Designing a minibinder against Enterobacter agglomerans lysozyme

The target was lysozyme from Enterobacter agglomerans, and the starting design was a 74-residue, three-helix minibinder. All structures and binding outcomes here were computed; none was measured in an assay.

Target sequence: MTEAIQKEYTKKECDVLLDKTLYKYTVVLNNLPVMPASTIVGFLDFAYNAGINAANKSTVKKLLAEGNYAQASKAVLQWRYVSQRKPDYSKGQWEHRNGKYYYDCSQYHHGKPNTLCYGLYTRRLMESELLAGTMRDKVEIQSYIHKFGK

Starting design: MSSEEYYREVREGIAETARNLREIGISDRLIRRLTGGQVKHAYREAESEGIDHPELRRLAEEAKREYGAEYAAR

Co-folded model of the target and the binder:
């Protein structure tokens, strides 16, 4: 009884948070064509993480507007870098460009995923798979959507 | 292609997207917002190609009223 009631409230709370969170990001879909549901979810996740302005200006959006989901899927993987003014070589390798140091979040360090930002890369991998326009398992897609509430 | 064929393809594509979004738990409110944008885009594309379908125009006007109240005359 008590656990069933708690699960019901948690589900309702997640549904409300998901609805509230996603609604404000729907503006990034302006001027895009009819797209598969997985592509919509992938681009909304990207916009949530990277920001509405970045998503609107992105090559990812330009490719979606052309219906080129395969290339949009590849393009989102380019969003795997972080930058700072000074490198921290204890974290791995940095590329110096235009007065900043860039870190590829996909790199391994000491034989393991880096501790700086590997999670950003795994998020891009999930978004890339969604953007490709294939319908995935409902449970798997729902797990991605619930992350918007966190 | 004819205006009827264009409208049918748009309607069927949007319905499939809405069905798939509903299956993964997206609310009807969000689905209407998401698919309303697609209807408006499809109508704009139809206009650019000289296609005029009265039902597509009506749906685009409805979506504009609900989600773009400031939309000026076409």
């Amino acid at each position: 009884m008590t656990e069933a009631i708690q699960k019901e409230y948690t589900k309702k709370e997640c549904d409300v948070l998901l609805d509230k969170t996603l609604y404000k990001y729907t503006v990034v879909l302006n001027n895009l064509p009819v797209m598969p549901a997985s592509t919509i979810v992938g681009f909304l996740d990207f916009a949530y993480n990277a920001g509405i302005n970045a998503a609107n200006k992105s090559t990812v959006k330009k490719l979606l507007a052309e219906g080129n989901y395969a290339q949009a899927s590849k393009a989102v993987l380019q969003w795997r870098y972080v930058s700072q003014r000074k490198p921290d070589y204890s974290k791995g390798q940095w590329e110096h460009r235009n007065g900043k140091y860039y870190y590829d979040c996909s790199q391994y360090h000491h034989g393991k995923p880096n501790t700086l930002c590997y999670g950003l890369y795994t998020r891009r991998l999930m978004e890339s798979e969604l953007l490709a326009g294939t319908m995935r398992d409902k449970v798997e897609i729902q797990s991605y959507i619930h992350k918007f509430g966190k | 292609m004819s205006s009827e064929e264009y409208y049918r393809e748009v309607r069927e594509g949007i319905a499939e997207t809405a069905r798939n979004l509903r299956e993964i738990g997206i609310s009807d409110r969000l689905i209407r917002r998401l698919t309303g944008g697609q209807v408006k885009h499809a109508y704009r594309e139809a206009e650019s190609e000289g296609i005029d379908h009265p039902e597509l125009r009506r749906l685009a006007e409805e979506a504009k009223r609900e989600y773009g109240a400031e939309y000026a005359a076409r």

Along the binder's first helix, Ile14 rested on target Val34, Thr17 hydrogen-bonded to the target Met35 backbone, and Leu21 met target Ala37. Binder Ile24 and Ile26 lay against the target helix carrying Lys138, Ile141 and Ile145, while binder Ser27 and Arg29 engaged target Asp19. The binder's second helix ran past target Tyr23, Thr26 and Leu29 to the target loop spanning Asn31 to Val34.

Mutations are in the binder, and each design was compared with the template, the best design up to that point.

1. The modeled complex suggested that E23A loosened binding. Binder Glu23, in the first helix, had only grazed target Lys138 and Gln142. Alanine settled against Lys138 and made a backbone hydrogen bond to Gln142, but binder Arg29 and Leu30 lost touch with target Tyr23. Removing a negative charge near a lysine may have contributed.

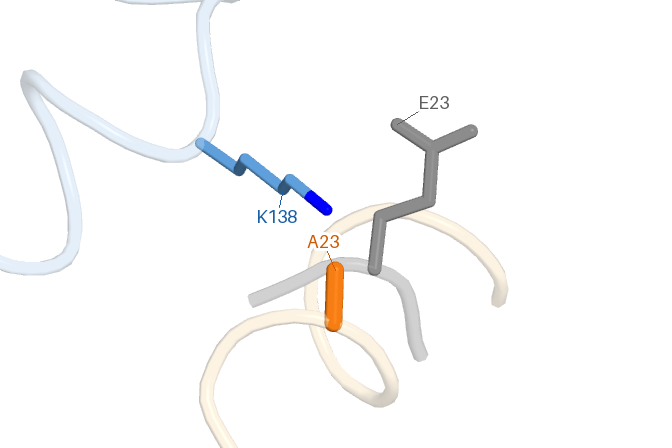
E23A beside target Lys138, with the old side chain gray, the new one orange and target residues blue. Throughout, dashed lines are the polar contacts of just the one model drawn; the text follows the consensus of the predictions, so the two can differ.

2. E23R looked like a large step backward in the prediction. The same glutamate became positively charged, and the binder could no longer be placed reliably. Repulsion from target Lys138 was a plausible cause.

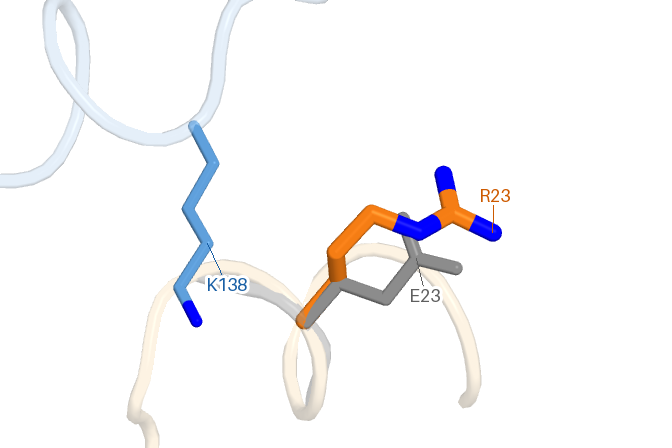
E23R beside target Lys138.

3. After L21S, the binder was predicted to hold on far more loosely than the template. Binder Leu21 had covered target Ala37, and serine gave no dependable docked structure. A small polar group was probably a poor cover for that nonpolar surface.

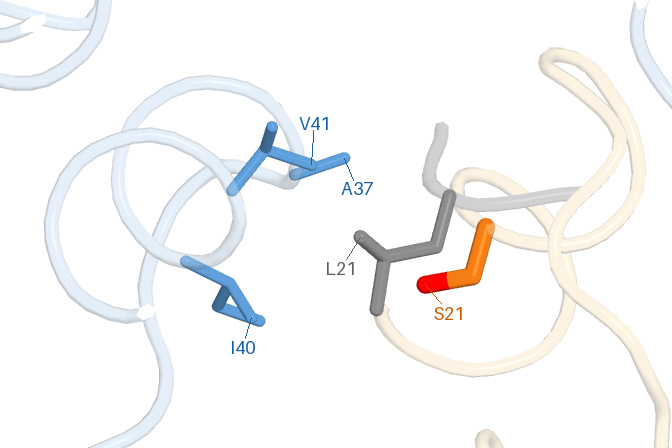
L21S with target Ala37, Ile40 and Val41.

4. The T17S substitution reduced predicted affinity. Binder Thr17 had hydrogen-bonded to the target Met35 backbone, and with serine the binding mode became uncertain. Serine keeps the hydroxyl, so threonine's methyl group may have helped to orient it or fill space.

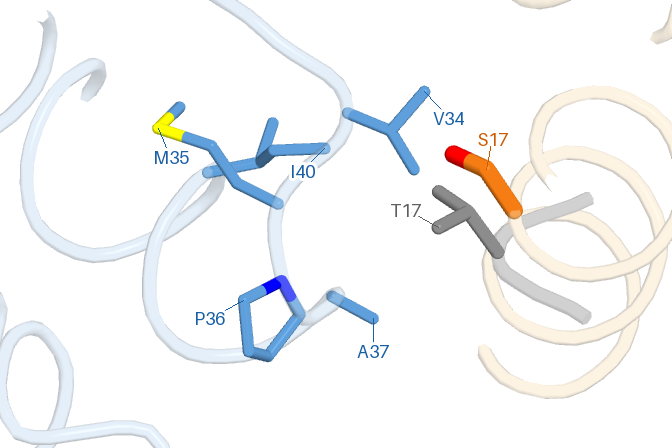
T17S with target Val34, Met35, Pro36, Ala37 and Ile40.

5. For E23I, the computed verdict was an impaired binder. No clear placement emerged with isoleucine replacing the glutamate near target Lys138. Small, basic and hydrophobic replacements had all fared worse, suggesting that the acidic group mattered despite its light contact.

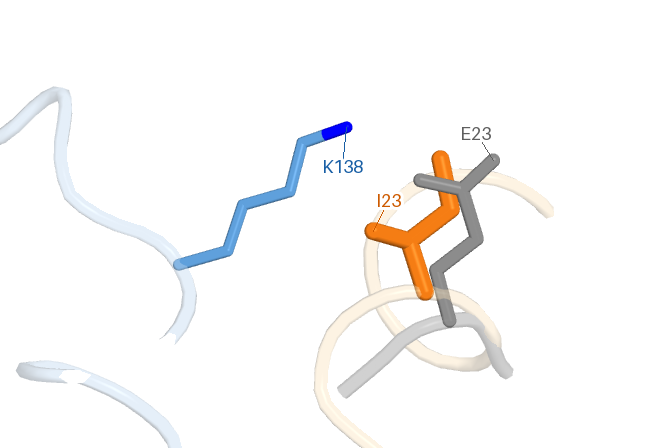
E23I beside target Lys138.

6. As a result of G37F, predicted affinity rose sharply. Binder Gly37, in the second helix, had made no consistent contact, whereas phenylalanine lay against target Thr26, Val27, Leu29 and Asn30. The ring probably buried surface that glycine left open, and replacing glycine may also have steadied the helix. This design became the template.

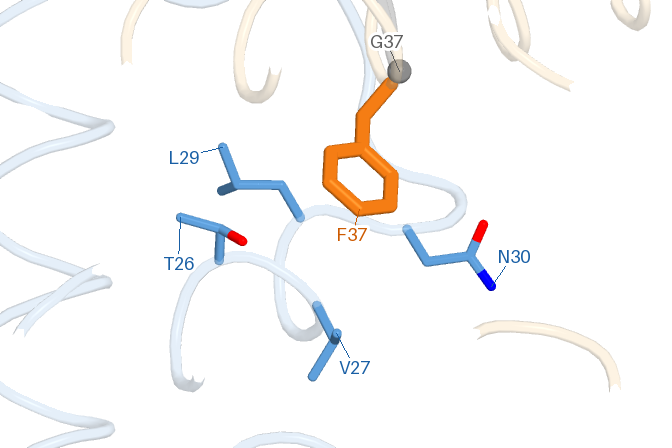
G37F with target Thr26, Val27, Leu29 and Asn30.

7. Modeling suggested that S27V/R74L weakened binding. In the binder's loop, Ser27 had hydrogen-bonded to target Asp19; valine instead leaned on target Asp15. At the binder's tail, leucine lost Arg74's faint contact with target Val27, while binder Ile24 picked up target Lys138. Trading a hydroxyl for a nonpolar group among acids was a plausible cost, but neither mutation was tested alone.

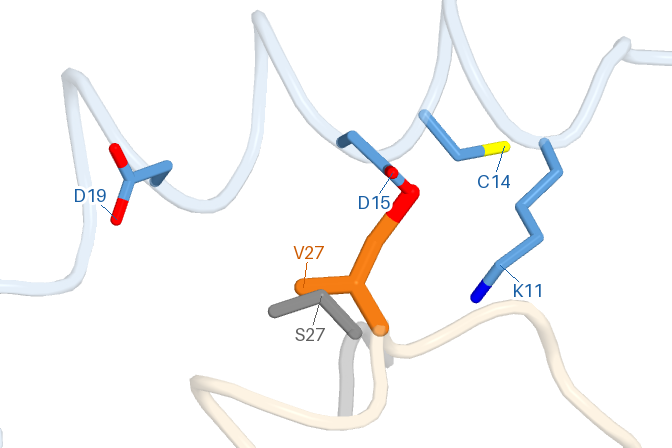
S27V with target Lys11, Cys14, Asp15 and Asp19.

8. T17S/Q38A looked like a major setback in the model. Binder Thr17 had bonded to the target Met35 backbone and binder Gln38 had rested on target Val34; with both trimmed, the docking was unreliable. T17S had already hurt an earlier template, and the share due to Q38A remained unknown.

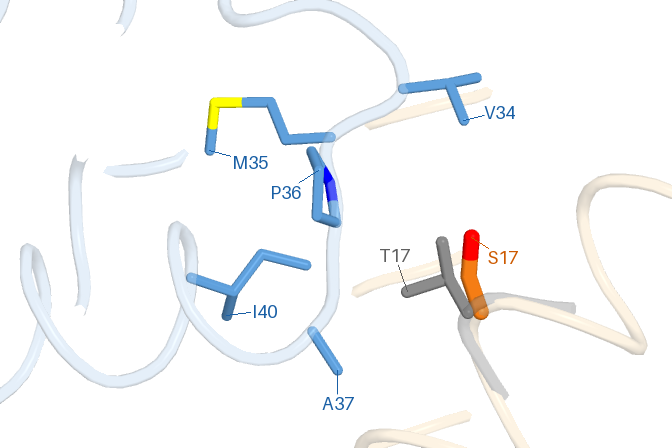
T17S, laid onto the earlier design's pose, with target Val34, Met35, Pro36, Ala37 and Ile40.

9. With G13A/I24L/I26Y/L34V, the binder was expected to grip more tightly than the template. Binder Ala13 sat against target Val34, which glycine had hardly reached. Binder Leu24 kept target Ile141 and added a backbone hydrogen bond to Gln142. Binder Tyr26 exchanged isoleucine's contact with target Leu18 for Asp19, Leu22, Val41 and Ile145. The smaller binder Val34 retained target Leu29 and Ile40 but gave up Thr26. Better overall packing was plausible, though no single mutation could be credited. This became the template.

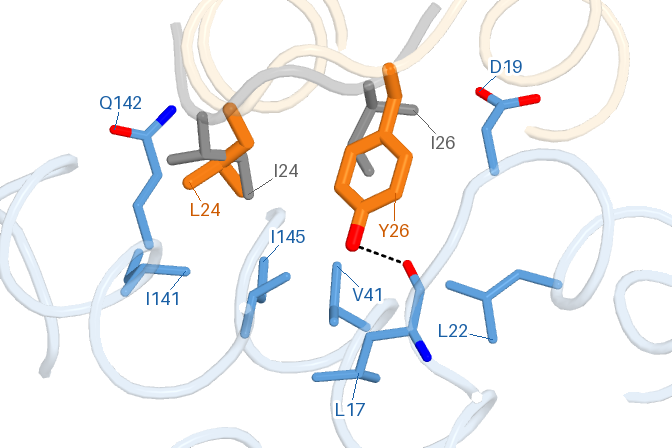
I24L and I26Y with target Asp19, Leu22, Val41, Ile141, Gln142 and Ile145.

10. The L21I/H41R substitutions greatly reduced computed affinity. Binder Ile21 still met target Ala37. Binder Arg41 kept histidine's contacts with target Asn31, Leu32 and Pro33, and added hydrogen bonds to the target backbone at Asn31 and Ala65. The contacts did not explain the decline, a reminder that extra hydrogen bonds guarantee nothing.

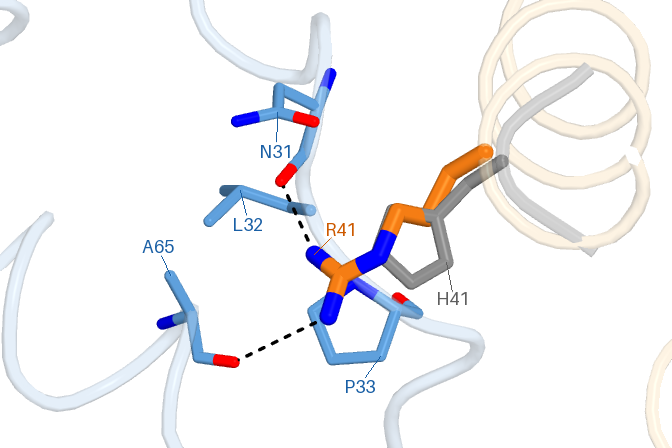
H41R with target Asn31, Leu32, Pro33 and Ala65.

11. The predicted verdict on Y26A/Y71F was an improved binder. Binder Ala26 surrendered tyrosine's broad contacts and only brushed target Asp15 and Leu18. Nearby, binder Ser27 moved its backbone hydrogen bond from target Asp19 to Asp15, and binder Leu30 shifted from Asp19 to Leu18. In the third helix, binder Phe71 made a backbone hydrogen bond to target Asn30, which tyrosine had merely approached. The loop may have seated better without the bulky ring, but the two effects could not be separated. The pair was carried into the template.

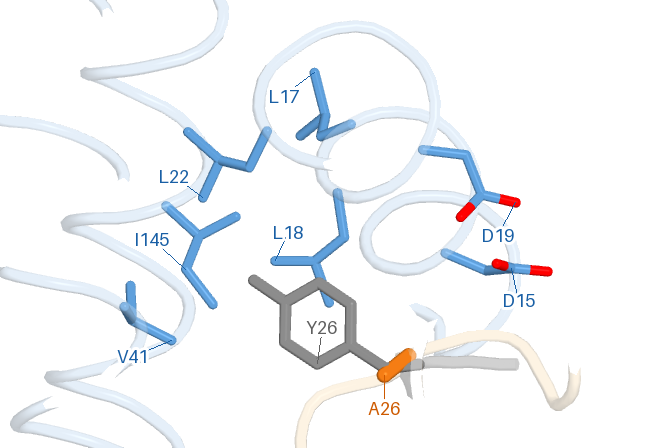
Y26A with target Asp15, Leu18, Asp19, Leu22, Val41 and Ile145.

12. With A13Y, predicted affinity fell steeply. Tyrosine kept alanine's contact with target Val34 and extended to Met35. However, the backbone hydrogen bonds from binder Ser27 to target Asp15 and binder Phe71 to target Asn30 disappeared. The large ring may have nudged the whole binder out of position.

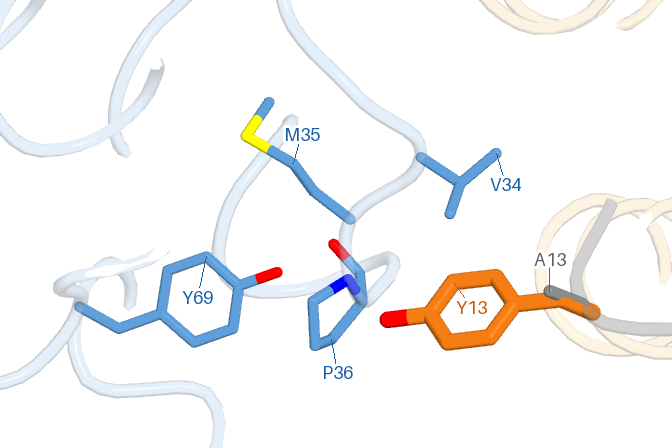
A13Y with target Val34, Met35, Pro36 and Tyr69.

13. The model indicated that R33Q/F37L/Q38N/H41A greatly loosened binding. In the template's second helix, Arg33 had engaged target Tyr23 and Thr26, Phe37 the patch from Thr26 to Asn30, Gln38 target Val34, and His41 target Asn31 to Pro33. With all of them shortened, no convincing complex formed. Too much of that face had probably been cut away, though blame could not be divided.

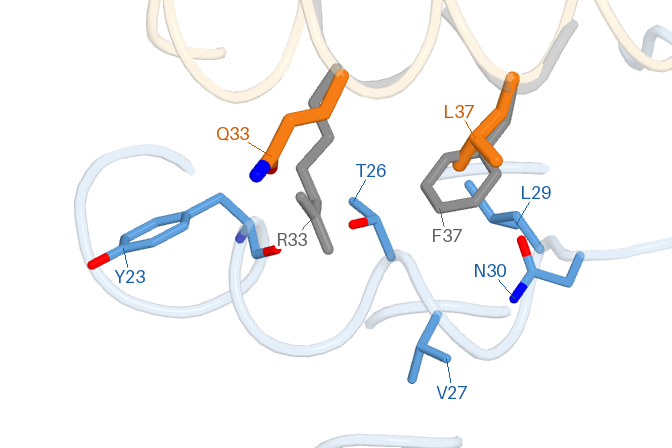
F37L and R33Q with target Tyr23, Thr26, Val27, Leu29 and Asn30.

14. F37K looked like a big step backward in the computed complex. Lysine still reached target Thr26 and Leu29 and hydrogen-bonded to Asn30, but lost Val27. Binder Lys40 and Phe71 lost their bonds to target Asn30, as did binder Ser27 to target Asp15. A flexible, charged chain apparently could not replace a broad ring on this largely nonpolar patch.

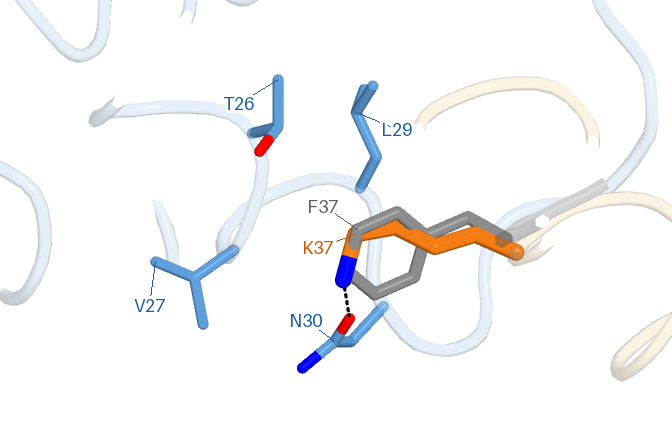
F37K with target Thr26, Val27, Leu29 and Asn30.

15. After L21S/L24A/L30F/Y67S, the predicted hold was far weaker than the template's. Binder Leu21 had covered target Ala37, binder Leu24 target Lys138 and Ile141, and binder Leu30 target Leu18 and Tyr23; binder Tyr67 had only skimmed Tyr23. The mutant had no trustworthy bound arrangement. L21S had been damaging alone, so the other mutations could not be judged.

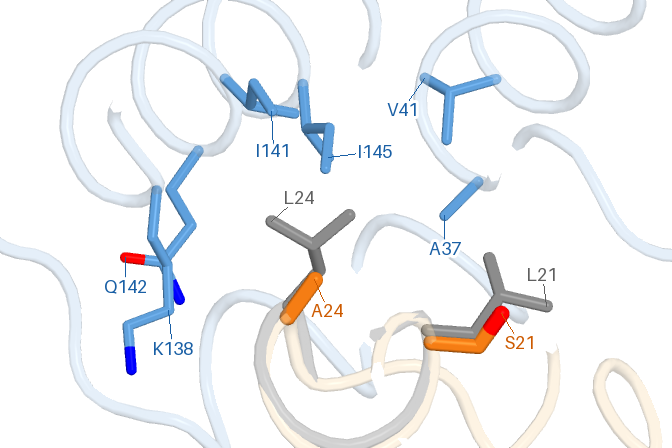
L24A and L21S, laid onto the earlier design's pose, with target Ala37, Val41, Lys138, Ile141, Gln142 and Ile145.

16. The L21F/H41A substitutions sharply lowered modeled affinity. Binder Phe21 reached beyond target Ala37 to Ile40 and Val41, while binder Ala41 kept only Pro33 of histidine's partners. The binder shifted, and despite some new contacts, its Ile14 left target Val34, its Thr17 lost the bond to Met35, and its Glu23 lost a backbone bond to Gln142. Crowding at position 21, lost support at 41, or both could have moved it.

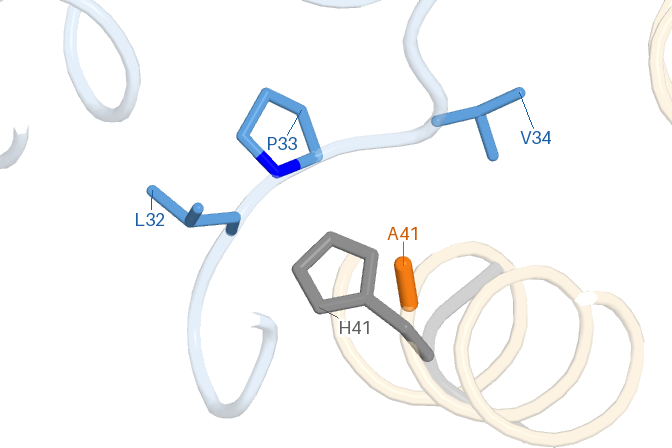
H41A, with the old binder laid onto the new pose, beside target Leu32, Pro33 and Val34.

17. For R29T, the modeled verdict was a weaker binder. Threonine, early in the second helix, still touched target Tyr23 as arginine had. Binder Leu24 lost target Lys138, however, and binder Ser27 lost its backbone bond to target Asp15. Arginine's charge may have suited the nearby target Asp19, its salt-bridge partner in the starting design.

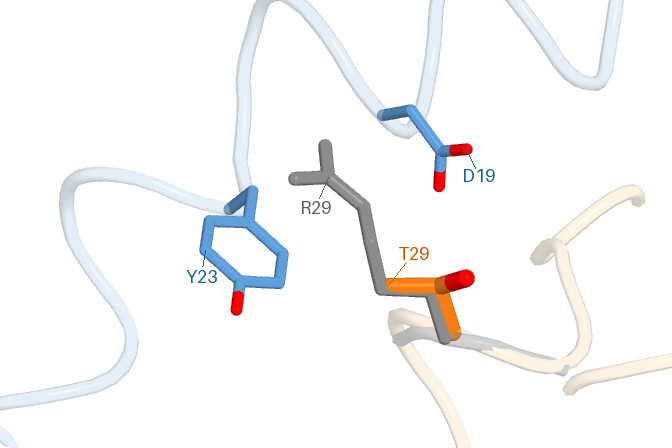
R29T with target Asp19 and Tyr23.

18. As a result of I14Y, predicted affinity decreased. Tyrosine rested on target Val34 just as isoleucine had, gaining no new partner, while distant binder Ala73 lost its backbone hydrogen bond to target Asn30. The local contacts offered no clear explanation.

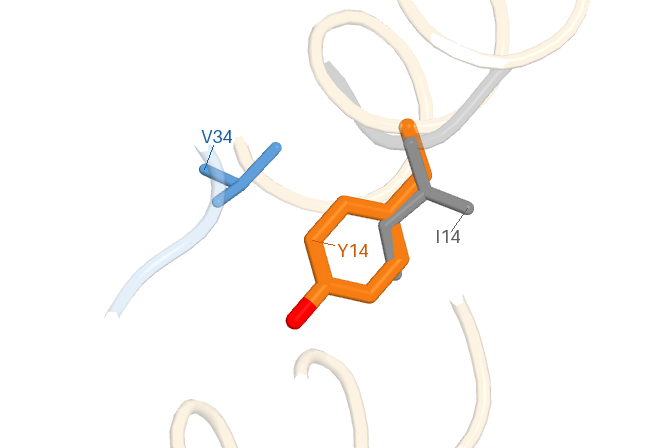
I14Y beside target Val34.

The best design overall was design 11, which differed from the start by G13A/I24L/I26A/L34V/G37F/Y71F. It was predicted to bind far better than the starting design, and its interface was modeled with confidence.

Final design: MSSEEYYREVREAIAETARNLRELGASDRLIRRVTGFQVKHAYREAESEGIDHPELRRLAEEAKREYGAEFAAR

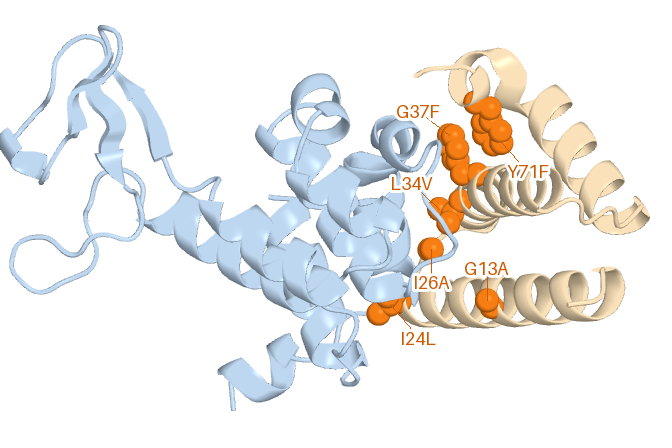
The whole final complex, with the target pale blue, the binder pale orange and side chains that differ from the start as orange spheres.

The predictions favored, most clearly, phenylalanine at binder position 37, covering target Thr26, Val27, Leu29 and Asn30; glycine and lysine both did much worse. Along the first helix, they favored a small residue at 13 and isoleucine at 14 against target Val34, threonine at 17 for the target Met35 backbone, leucine at 21 over target Ala37, and glutamate at 23 near target Lys138. Arginine at binder position 29, beside target Tyr23, was preferred to threonine.

Evidence from combined mutations was less specific. It supported keeping binder Ser27 by target Asp15 and Asp19, binder Leu24 and Leu30 as hydrophobic contacts, and binder Arg33, Gln38 and His41 along the second helix. Binder position 26 needed no large side chain, at least alongside Phe71.

The predictions argued against tyrosine at binder positions 13 and 14, serine at 17 or 21, removing the acid at 23, and trimming the second helix's binding face wholesale. They tended to favor side chains that fitted their own patch while preserving the binder's hydrogen bonds to target Asp15, Asn30 and Met35.